# Reading mutations in a nanobody against a MarR family regulator

The target is a DNA-binding MarR family transcriptional regulator from Sporomusa.

Target sequence: MTKEPKNISTMRNAIKIFMRSLGVLEGKKAFCYDCTYAQCHVIWETAQEKKISVNELATRLNITKSAVSRTVDDLVNKGYLDRNPNPDDRRYVDIELTKKGQKVFLEIELNSRRYFEAVLEIIPENKRETTLEGIQIFSSALYQVLKKDTLE

Starting nanobody, numbered sequentially rather than by an antibody scheme: EVQLVESGGGVVQPGGSLRLSCAASGFTISDYNMYWYRQAAGIERELIAAILVTGFLYYVDSVKGRFTISRDNSENTMYLQMNSLRAEDTGLYYCARGRSGRFGSPNPGYDIWGQGTLVTVSS

Predicted structure:
């Protein structure tokens, strides 16, 4: 029995198409502005807080601290982020959006909302809740598998 | 229970003023990015103003200088002061909470909308 079960094959093919479509969407200038996918997500997570650390960004994004640090460096160079010494512990650095970065965050939010609203309109109304629930369940299951492997 | 309740809408003459309120319950508004949207008949909702957790303020060009967003943390309420109202400002006004979320969080972020309050500017 060298062939995959039908449900595993269906999942793999569906995710392949999903990832290709998402990559096209995230590559659109209007969706991520002038930012890469990684930069876009760091901006989004940073925008949810007044200040955030590299450690917290790494946890939220489920990537390494060094990957976060490189992405933050790029965004500082673009003028979208600042690093400021933590006033309570000067060994730590707070990451904040600049005013320019906050404008870019709002542009990303507005454009992504437009695209996802358009996707929802194509999904039959009676299947929208099921579709969203399925995405949430799959994402949670994948995260749990990846979290186990990463922490072991 | 998480809720947003708008109030303060009504009928006003061109050039008049209104103050809209968005009362939040079940969460602290200063912890979230907060938004005002407006919807004219037959048109999609338009973001018109925002106040981010940092205090950063955004206004769409058509309302800059006329509208002021603010929040009062002690009342857990966001406001939209609308001055110099025009006929094109007529519509349903909604407040919304920005999403906050991460995988595995027991309290994942989501958009929450109020029911809307009607503003009519009659000439």
């Amino acid at each position: 029995m060298t062939k995959e079960p039908k449900n595993i094959s269906t999942m793999r093919n569906a995710i392949k198409i999903f990832m290709r479509s998402l990559g096209v969407l995230e590559g659109k200038k209007a969706f991520c502005y002038d930012c890469t996918y990684a930069q876009c997500h760091v901006i989004w997570e940073t925008a949810q807080e007044k200040k955030i650390s590299v450690n917290e960004l790494a946890t939220r994004l489920n990537i390494t601290k060094s990957a976060v640090s490189r992405t933050v460096d790029d965004l500082v160079n673009k003028g979208y982020l600042d690093r400021n010494p933590n006033p309570d512990d000067r060994r730590y650095v707070d990451i904040e959006l600049t005013k320019k970065g906050q404008k870019v965050f709002l542009e990303i939010e507005l454009n992504s909302r437009r695209y996802f609203e358009a996707v929802l309109e194509i999904i039959p109304e009676n299947k929208r809740e099921t579709t969203l629930e399925g995405i949430q369940i799959f994402s949670s299951a994948l995260y749990q598998v990846l979290k186990k492997d990463t922490l072991e | 229970e998480v809720q947003l309740v708008e109030s303060g809408g009504g009928v006003v003459q061109p050039g008049g003023s209104l103050r809209l309120s968005c009362a939040a319950s079940g969460f602290t508004i200063s912890d979230y990015n907060m938004y005002w949207y407006r919807q004219a008949a037959g048109i999609e909702r338009e973001l018109i103003a925002a106040i981010l957790v940092t205090g950063f303020l955004y206004y769409v060009d058509s309302v800059k200088g006329r509208f002021t967003i603010s929040r009062d943390n002690s009342e857990n309420t966001m406001y939209l002061q609308m001055n110099s109202l025009r006929a094109e400002d007529t519509g349903l006004y909604y407040c919304a909470r920005g999403r906050s979320g991460r995988f595995g969080s027991p309290n994942p972020g989501y958009d929450i909308w109020g029911q809307g309050t009607l503003v009519t500017v009659s000439s």

Every structure and outcome here is a computed prediction, with no binding measurement behind it.

## Design 1: V to K at position 53, F to L at 56, R to Y at 99, R to G at 102

Binder V53 rests against target E49 and K50, and binder F56 against target K99, Q102, K103 and L106. In CDR3, R99 grazes target W44 and Q48, while R102 meets target R60. What happens when all four change?

Prediction: A large predicted loss. The nanobody has no reliable placement, and no single mutation can be blamed. The starting design remains the current lead.

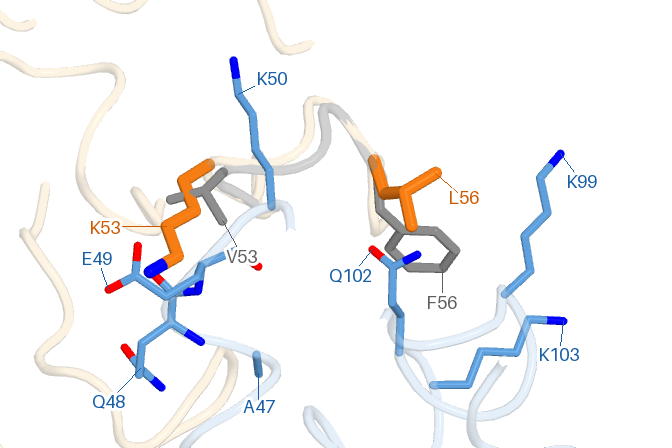
F to L at 56 and V to K at 53 are overlaid on the earlier pose, with old side chains gray, new ones orange, and target residues, including K50 and Q102, blue. Each close-up shows one of several predicted models, with close polar atoms joined by dashes; the text follows the consensus of the predictions, so the two can differ.

## Design 2: N to H at position 33, V to K at 53, R to T at 102, D to E at 111

Binder N33, in CDR1, only brushes target A47, Q48 and F105, and binder D111 forms a salt bridge with target R113. What if they change along with binder V53 and R102?

Prediction: Predicted binding is improved, and all four mutations enter the current lead. Binder H33 hydrogen-bonds to the backbone of target A47 and lies against target F105. Binder K53 hydrogen-bonds to the backbone of target Q48, binder E111 keeps the salt bridge, and binder T102 makes no lasting contact. The new hydrogen bonds may explain the gain, though none is tested alone.

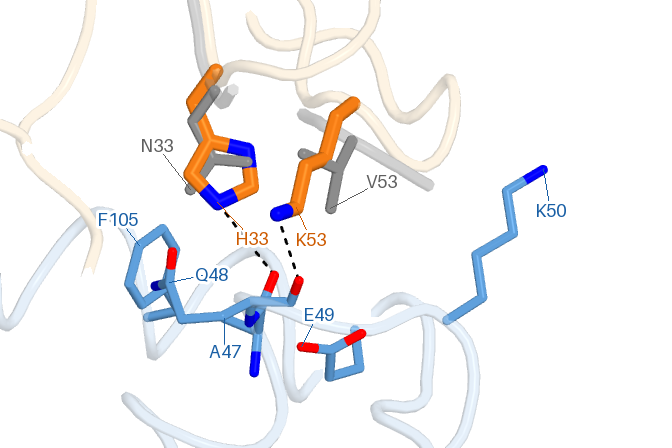
V to K at 53 and N to H at 33 appear with target A47, Q48 and F105.

## Design 3: F to I at position 56

The F56 ring in CDR2 lies along target K99, Q102 and K103. Can a branched hydrophobic side chain do the same job?

Prediction: The mutation is expected to hurt and is dropped. Binder I56 reaches only target Q102, while binder T54 trades its hydrogen bond to that residue for contact with target K50. A broad ring probably covers this helix better.

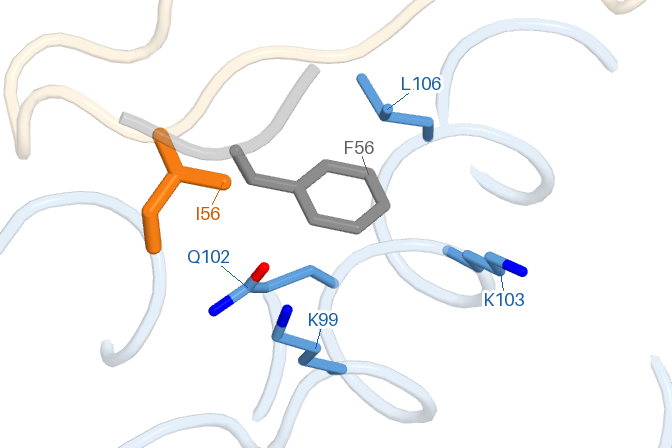
F to I at 56 is shown beside target K99, Q102 and K103.

## Design 4: Y to I at position 35

In CDR1, Y35 leans on target L106. How does isoleucine fare against that leucine?

Prediction: Predicted binding is sharply reduced, so Y35 stays. No dependable pose emerges. Isoleucine may be too short to fill the ring's space.

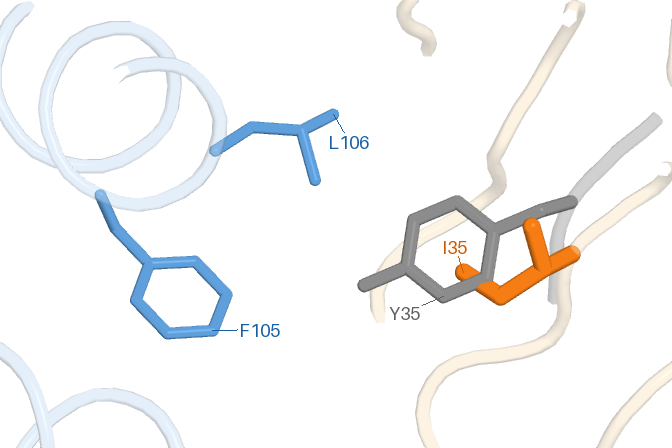
Y to I at 35 is drawn with target F105 and L106.

## Design 5: K to V at position 53, F to I at 56, G to F at 101, E to D at 111

Binder K53 bonds to target Q48, and binder F56 covers the helix around target Q102. In CDR3, G101 skims target W44 and E111 pairs with target R113. What does this combination do?

Prediction: It brings a large predicted loss and is set aside. The pose is uncertain. Isoleucine at 56 is unfavorable alone, but the other mutations may contribute.

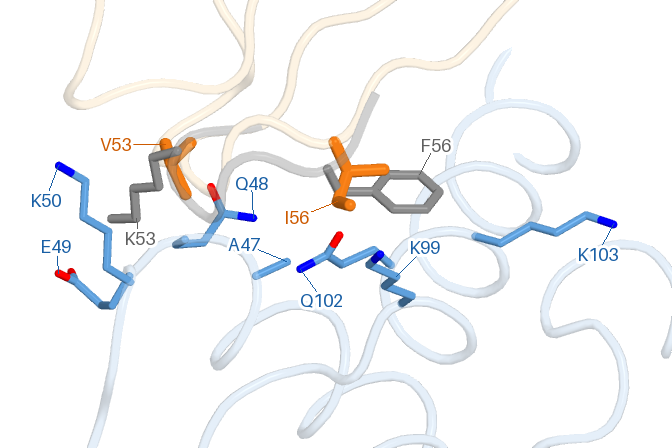
F to I at 56 and K to V at 53 appear with target Q48, K99 and Q102.

## Design 6: S to F at position 100, E to D at 111

Binder S100 lightly contacts target W44 and Q48, and binder E111 bridges to target R113. What comes of adding a ring and shortening the acid?

Prediction: The pair is expected to hurt badly, and neither is kept. The complex cannot be modelled confidently. Since aspartate forms the salt bridge in the starting design, bulk at 100 seems the likelier cause.

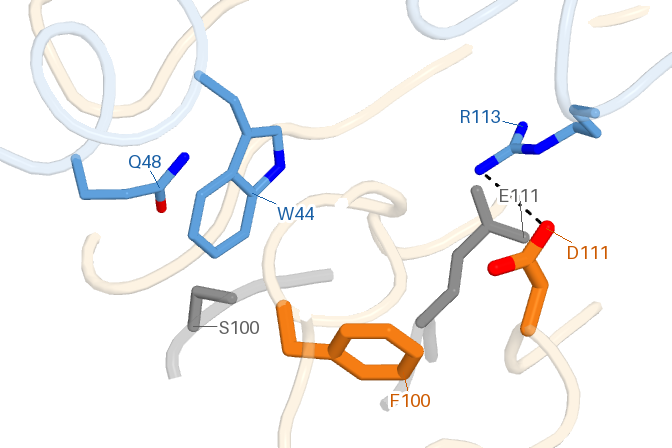
E to D at 111 and S to F at 100 are shown with target W44, Q48 and R113.

## Design 7: R to Y at position 99, T to G at 102, S to G at 105, P to L at 108

Binder R99 now rests on target W44 and forms a salt bridge with target E109. The other three CDR3 residues have no stable target contact. How does the loop respond?

Prediction: Predicted binding falls steeply, and the current lead stands. No clear pose remains. Tyrosine may fit poorly, or adding glycines and removing proline may loosen the loop.

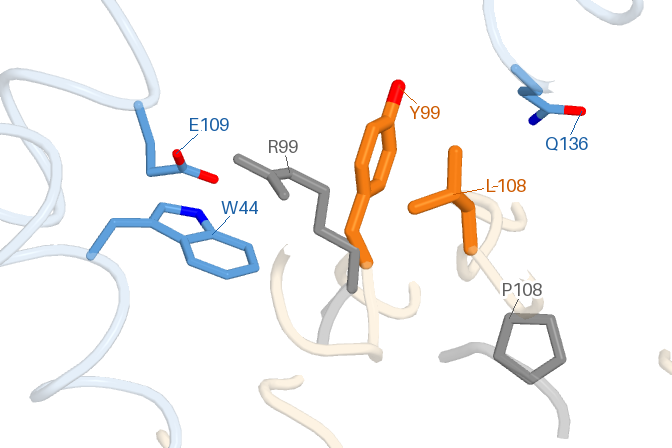
R to Y at 99 and P to L at 108 appear with target W44, E109 and Q136.

## Design 8: R to K at position 99

Lysine preserves the charge that binder R99 presents to target E109, beside target W44. Are the two interchangeable?

Prediction: No, the predicted loss is large, and lysine is dropped. With no trustworthy pose, the cause is unclear, but positive charge alone appears insufficient.

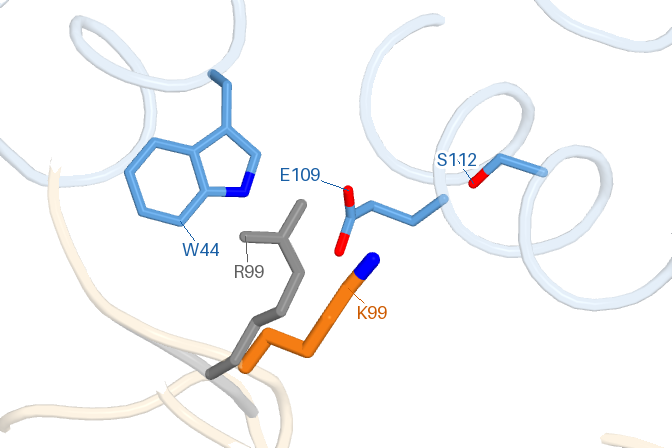
R to K at 99 is drawn near target W44, E109 and S112.

## Design 9: L to E at position 52

In CDR2, L52 nestles among target Q102, F105 and L106. What does an acid do here?

Prediction: It is expected to hurt greatly, so L52 stays. The nanobody lacks a convincing placement, plausibly because burying a charge against hydrophobic residues is costly.

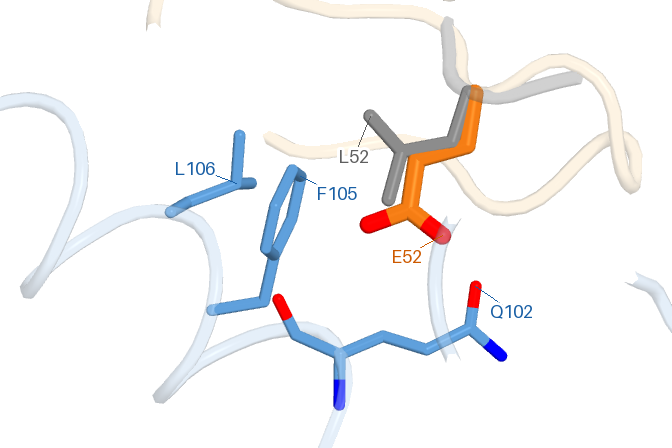
L to E at 52 is overlaid on the earlier pose beside target Q102, F105 and L106.

## Design 10: H to Y at position 33, K to I at 53, F to Q at 56, S to V at 100

Binder H33 and K53 bond to the target backbone at A47 and Q48. Binder F56 lies over target K99, Q102 and K103, and binder S100 grazes target W44 and Q48. What follows from replacing them together?

Prediction: A heavy predicted loss, with nothing carried forward. The pose is unresolved. Isoleucine's side chain cannot hydrogen-bond and glutamine has no ring, so several effects may combine.

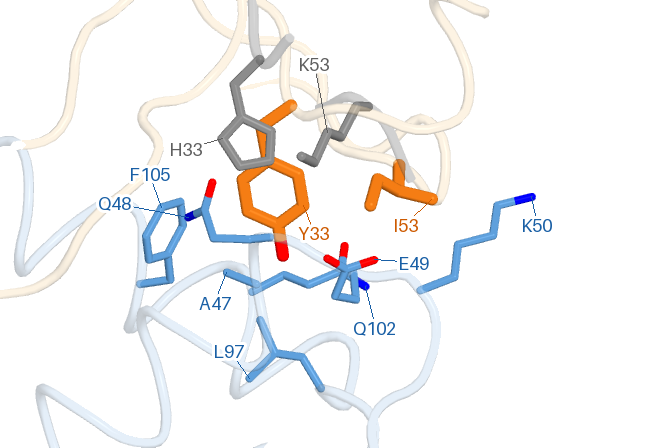
H to Y at 33 and K to I at 53 appear with target A47, Q48 and F105.

## Design 11: E to M at position 111

Binder E111 pairs with target R113. Will a neutral side chain of similar length serve?

Prediction: Predicted binding is greatly reduced, and glutamate stays. No reliable pose forms, probably because methionine cannot supply the salt bridge.

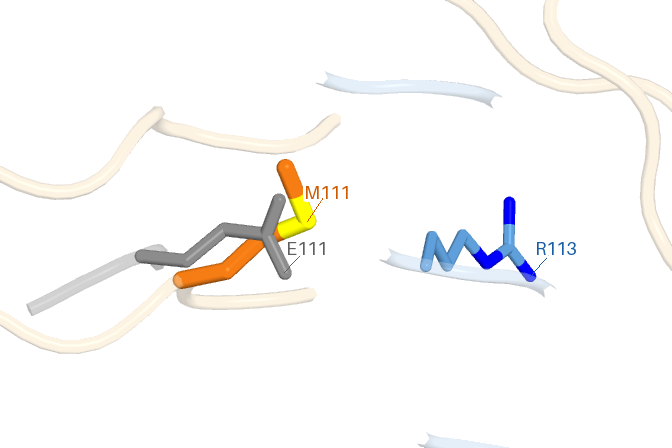
E to M at 111 is shown with target R113.

## Design 12: R to N at position 99

Binder R99 contacts target W44 and pairs with target E109. What about a small, neutral amide?

Prediction: A predicted gain, making this the current lead. Binder N99 merely brushes target W44 and the salt bridge is gone, so the contacts do not explain the result.

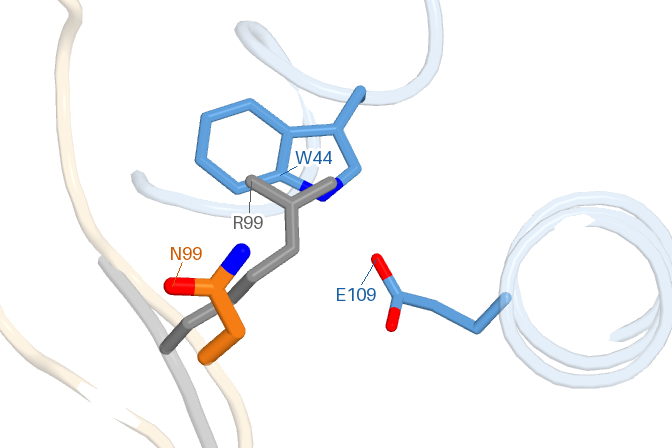
R to N at 99 is drawn with target W44 and E109.

## Design 13: Y to L at position 35, L to Q at 52, K to R at 53, F to T at 103

Binder Y35 touches target L106, binder L52 meets target Q102 and F105, and binder K53 bonds to target Q48. In CDR3, F103 sits against target S139 and Y143. How do these four replacements fare?

Prediction: Together they are expected to hurt severely, and all are discarded. Placement becomes uncertain, perhaps because two rings and a hydrophobic contact at 52 go at once.

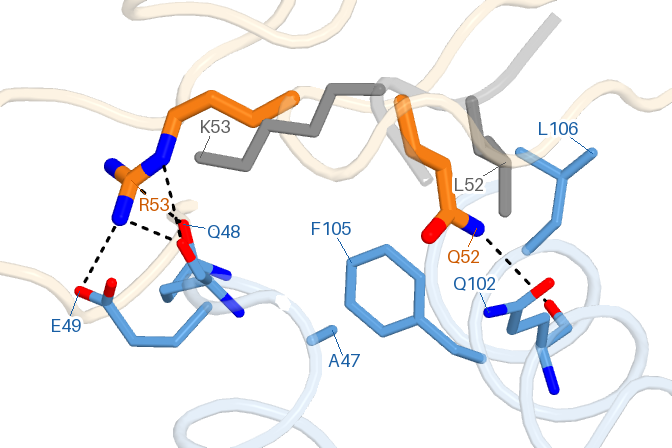
L to Q at 52 and K to R at 53 appear with target Q48, Q102 and F105.

## Design 14: E to W at position 111

Binder E111 holds target R113 by charge, and tryptophan can stack against arginine. Can one interaction replace the other?

Prediction: The predicted loss is large, so E111 remains. There is no credible pose. As with methionine, the missing negative charge is the likely reason.

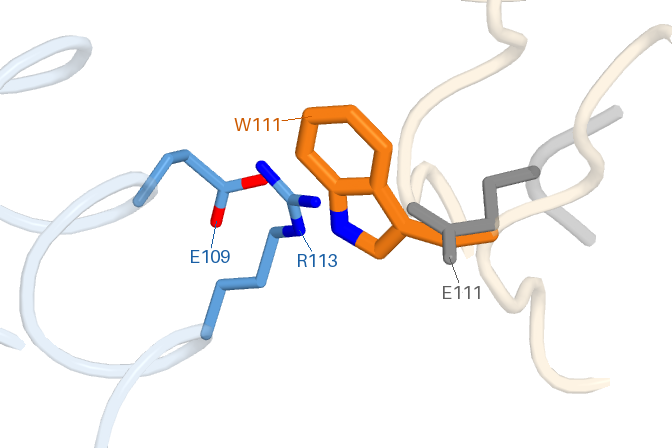
E to W at 111 is shown near target E109 and R113.

## Design 15: G to D at position 55, T to R at 102

In CDR2, G55 has no consistent target contact, and in CDR3, T102 just reaches target E45. What do two new charges bring?

Prediction: Predicted binding is improved, and both join the current lead. Binder D55 forms a salt bridge with target K50, and binder R102 forms one with target E45, despite lying near the like-charged target R60. Charge pairing probably helps, though neither mutation is isolated.

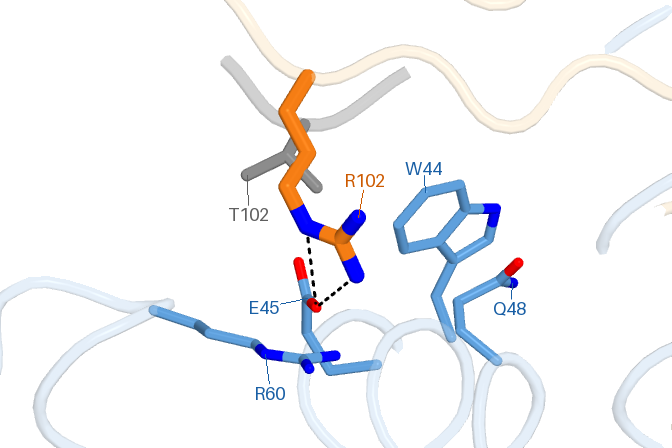
T to R at 102 is drawn with target W44, E45, Q48 and R60.

## Design 16: N to Y at position 99, N to S at 107

Binder N99 skims target W44 and E109, while binder N107 holds no lasting contact. What changes with a ring at 99 and a serine at 107?

Prediction: Predicted binding is strongly reduced, and neither is kept. Contacts at both positions are essentially unchanged, and binder K64 even loses its close approach to the like-charged target K103, so contacts offer no explanation. Every design with tyrosine at 99 fares poorly, though always alongside other mutations.

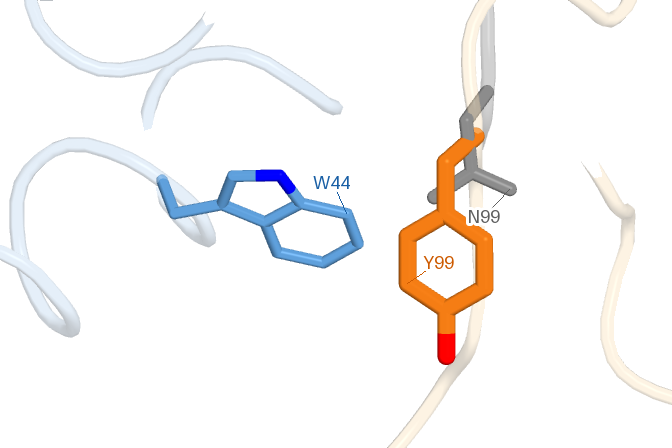
N to Y at 99 is shown beside target W44.

## What this target wants from a binder

Design 15 is the best overall, with a large predicted gain over the start and a moderately confident interface. It carries H33, K53, D55, N99 and E111, with the original arginine back at 102.

Final sequence: EVQLVESGGGVVQPGGSLRLSCAASGFTISDYHMYWYRQAAGIERELIAAILKTDFLYYVDSVKGRFTISRDNSENTMYLQMNSLRAEDTGLYYCARGNSGRFGSPNPGYEIWGQGTLVTVSS

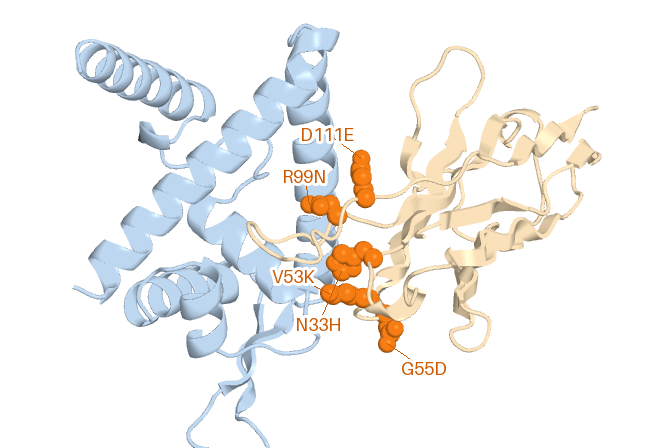
The whole final complex shows the target in pale blue, the binder in pale orange, and side chains that differ from the start as orange spheres.

The predictions favor a hydrophobic and aromatic center, with binder H33 and L52 on target F105, binder Y35 and Y58 on target L106, and binder L47 on target L110. A ring suits binder position 56, over target K99 and Q102. Binder F103 adds contact with target Q136, S139 and S140.

Around that center, they favor matched polar partners: an acid at binder 111 for target R113, binder D55 for target K50, binder R102 for target E45, and binder K53 for the backbone of target Q48. Of these, only position 111 is tested alone. At binder 99, asparagine does best among the residues tried.

They disfavor isoleucine in place of the binder's rings at 35 and 56, an acid at 52, neutral residues at 111, and lysine, or probably tyrosine, at 99.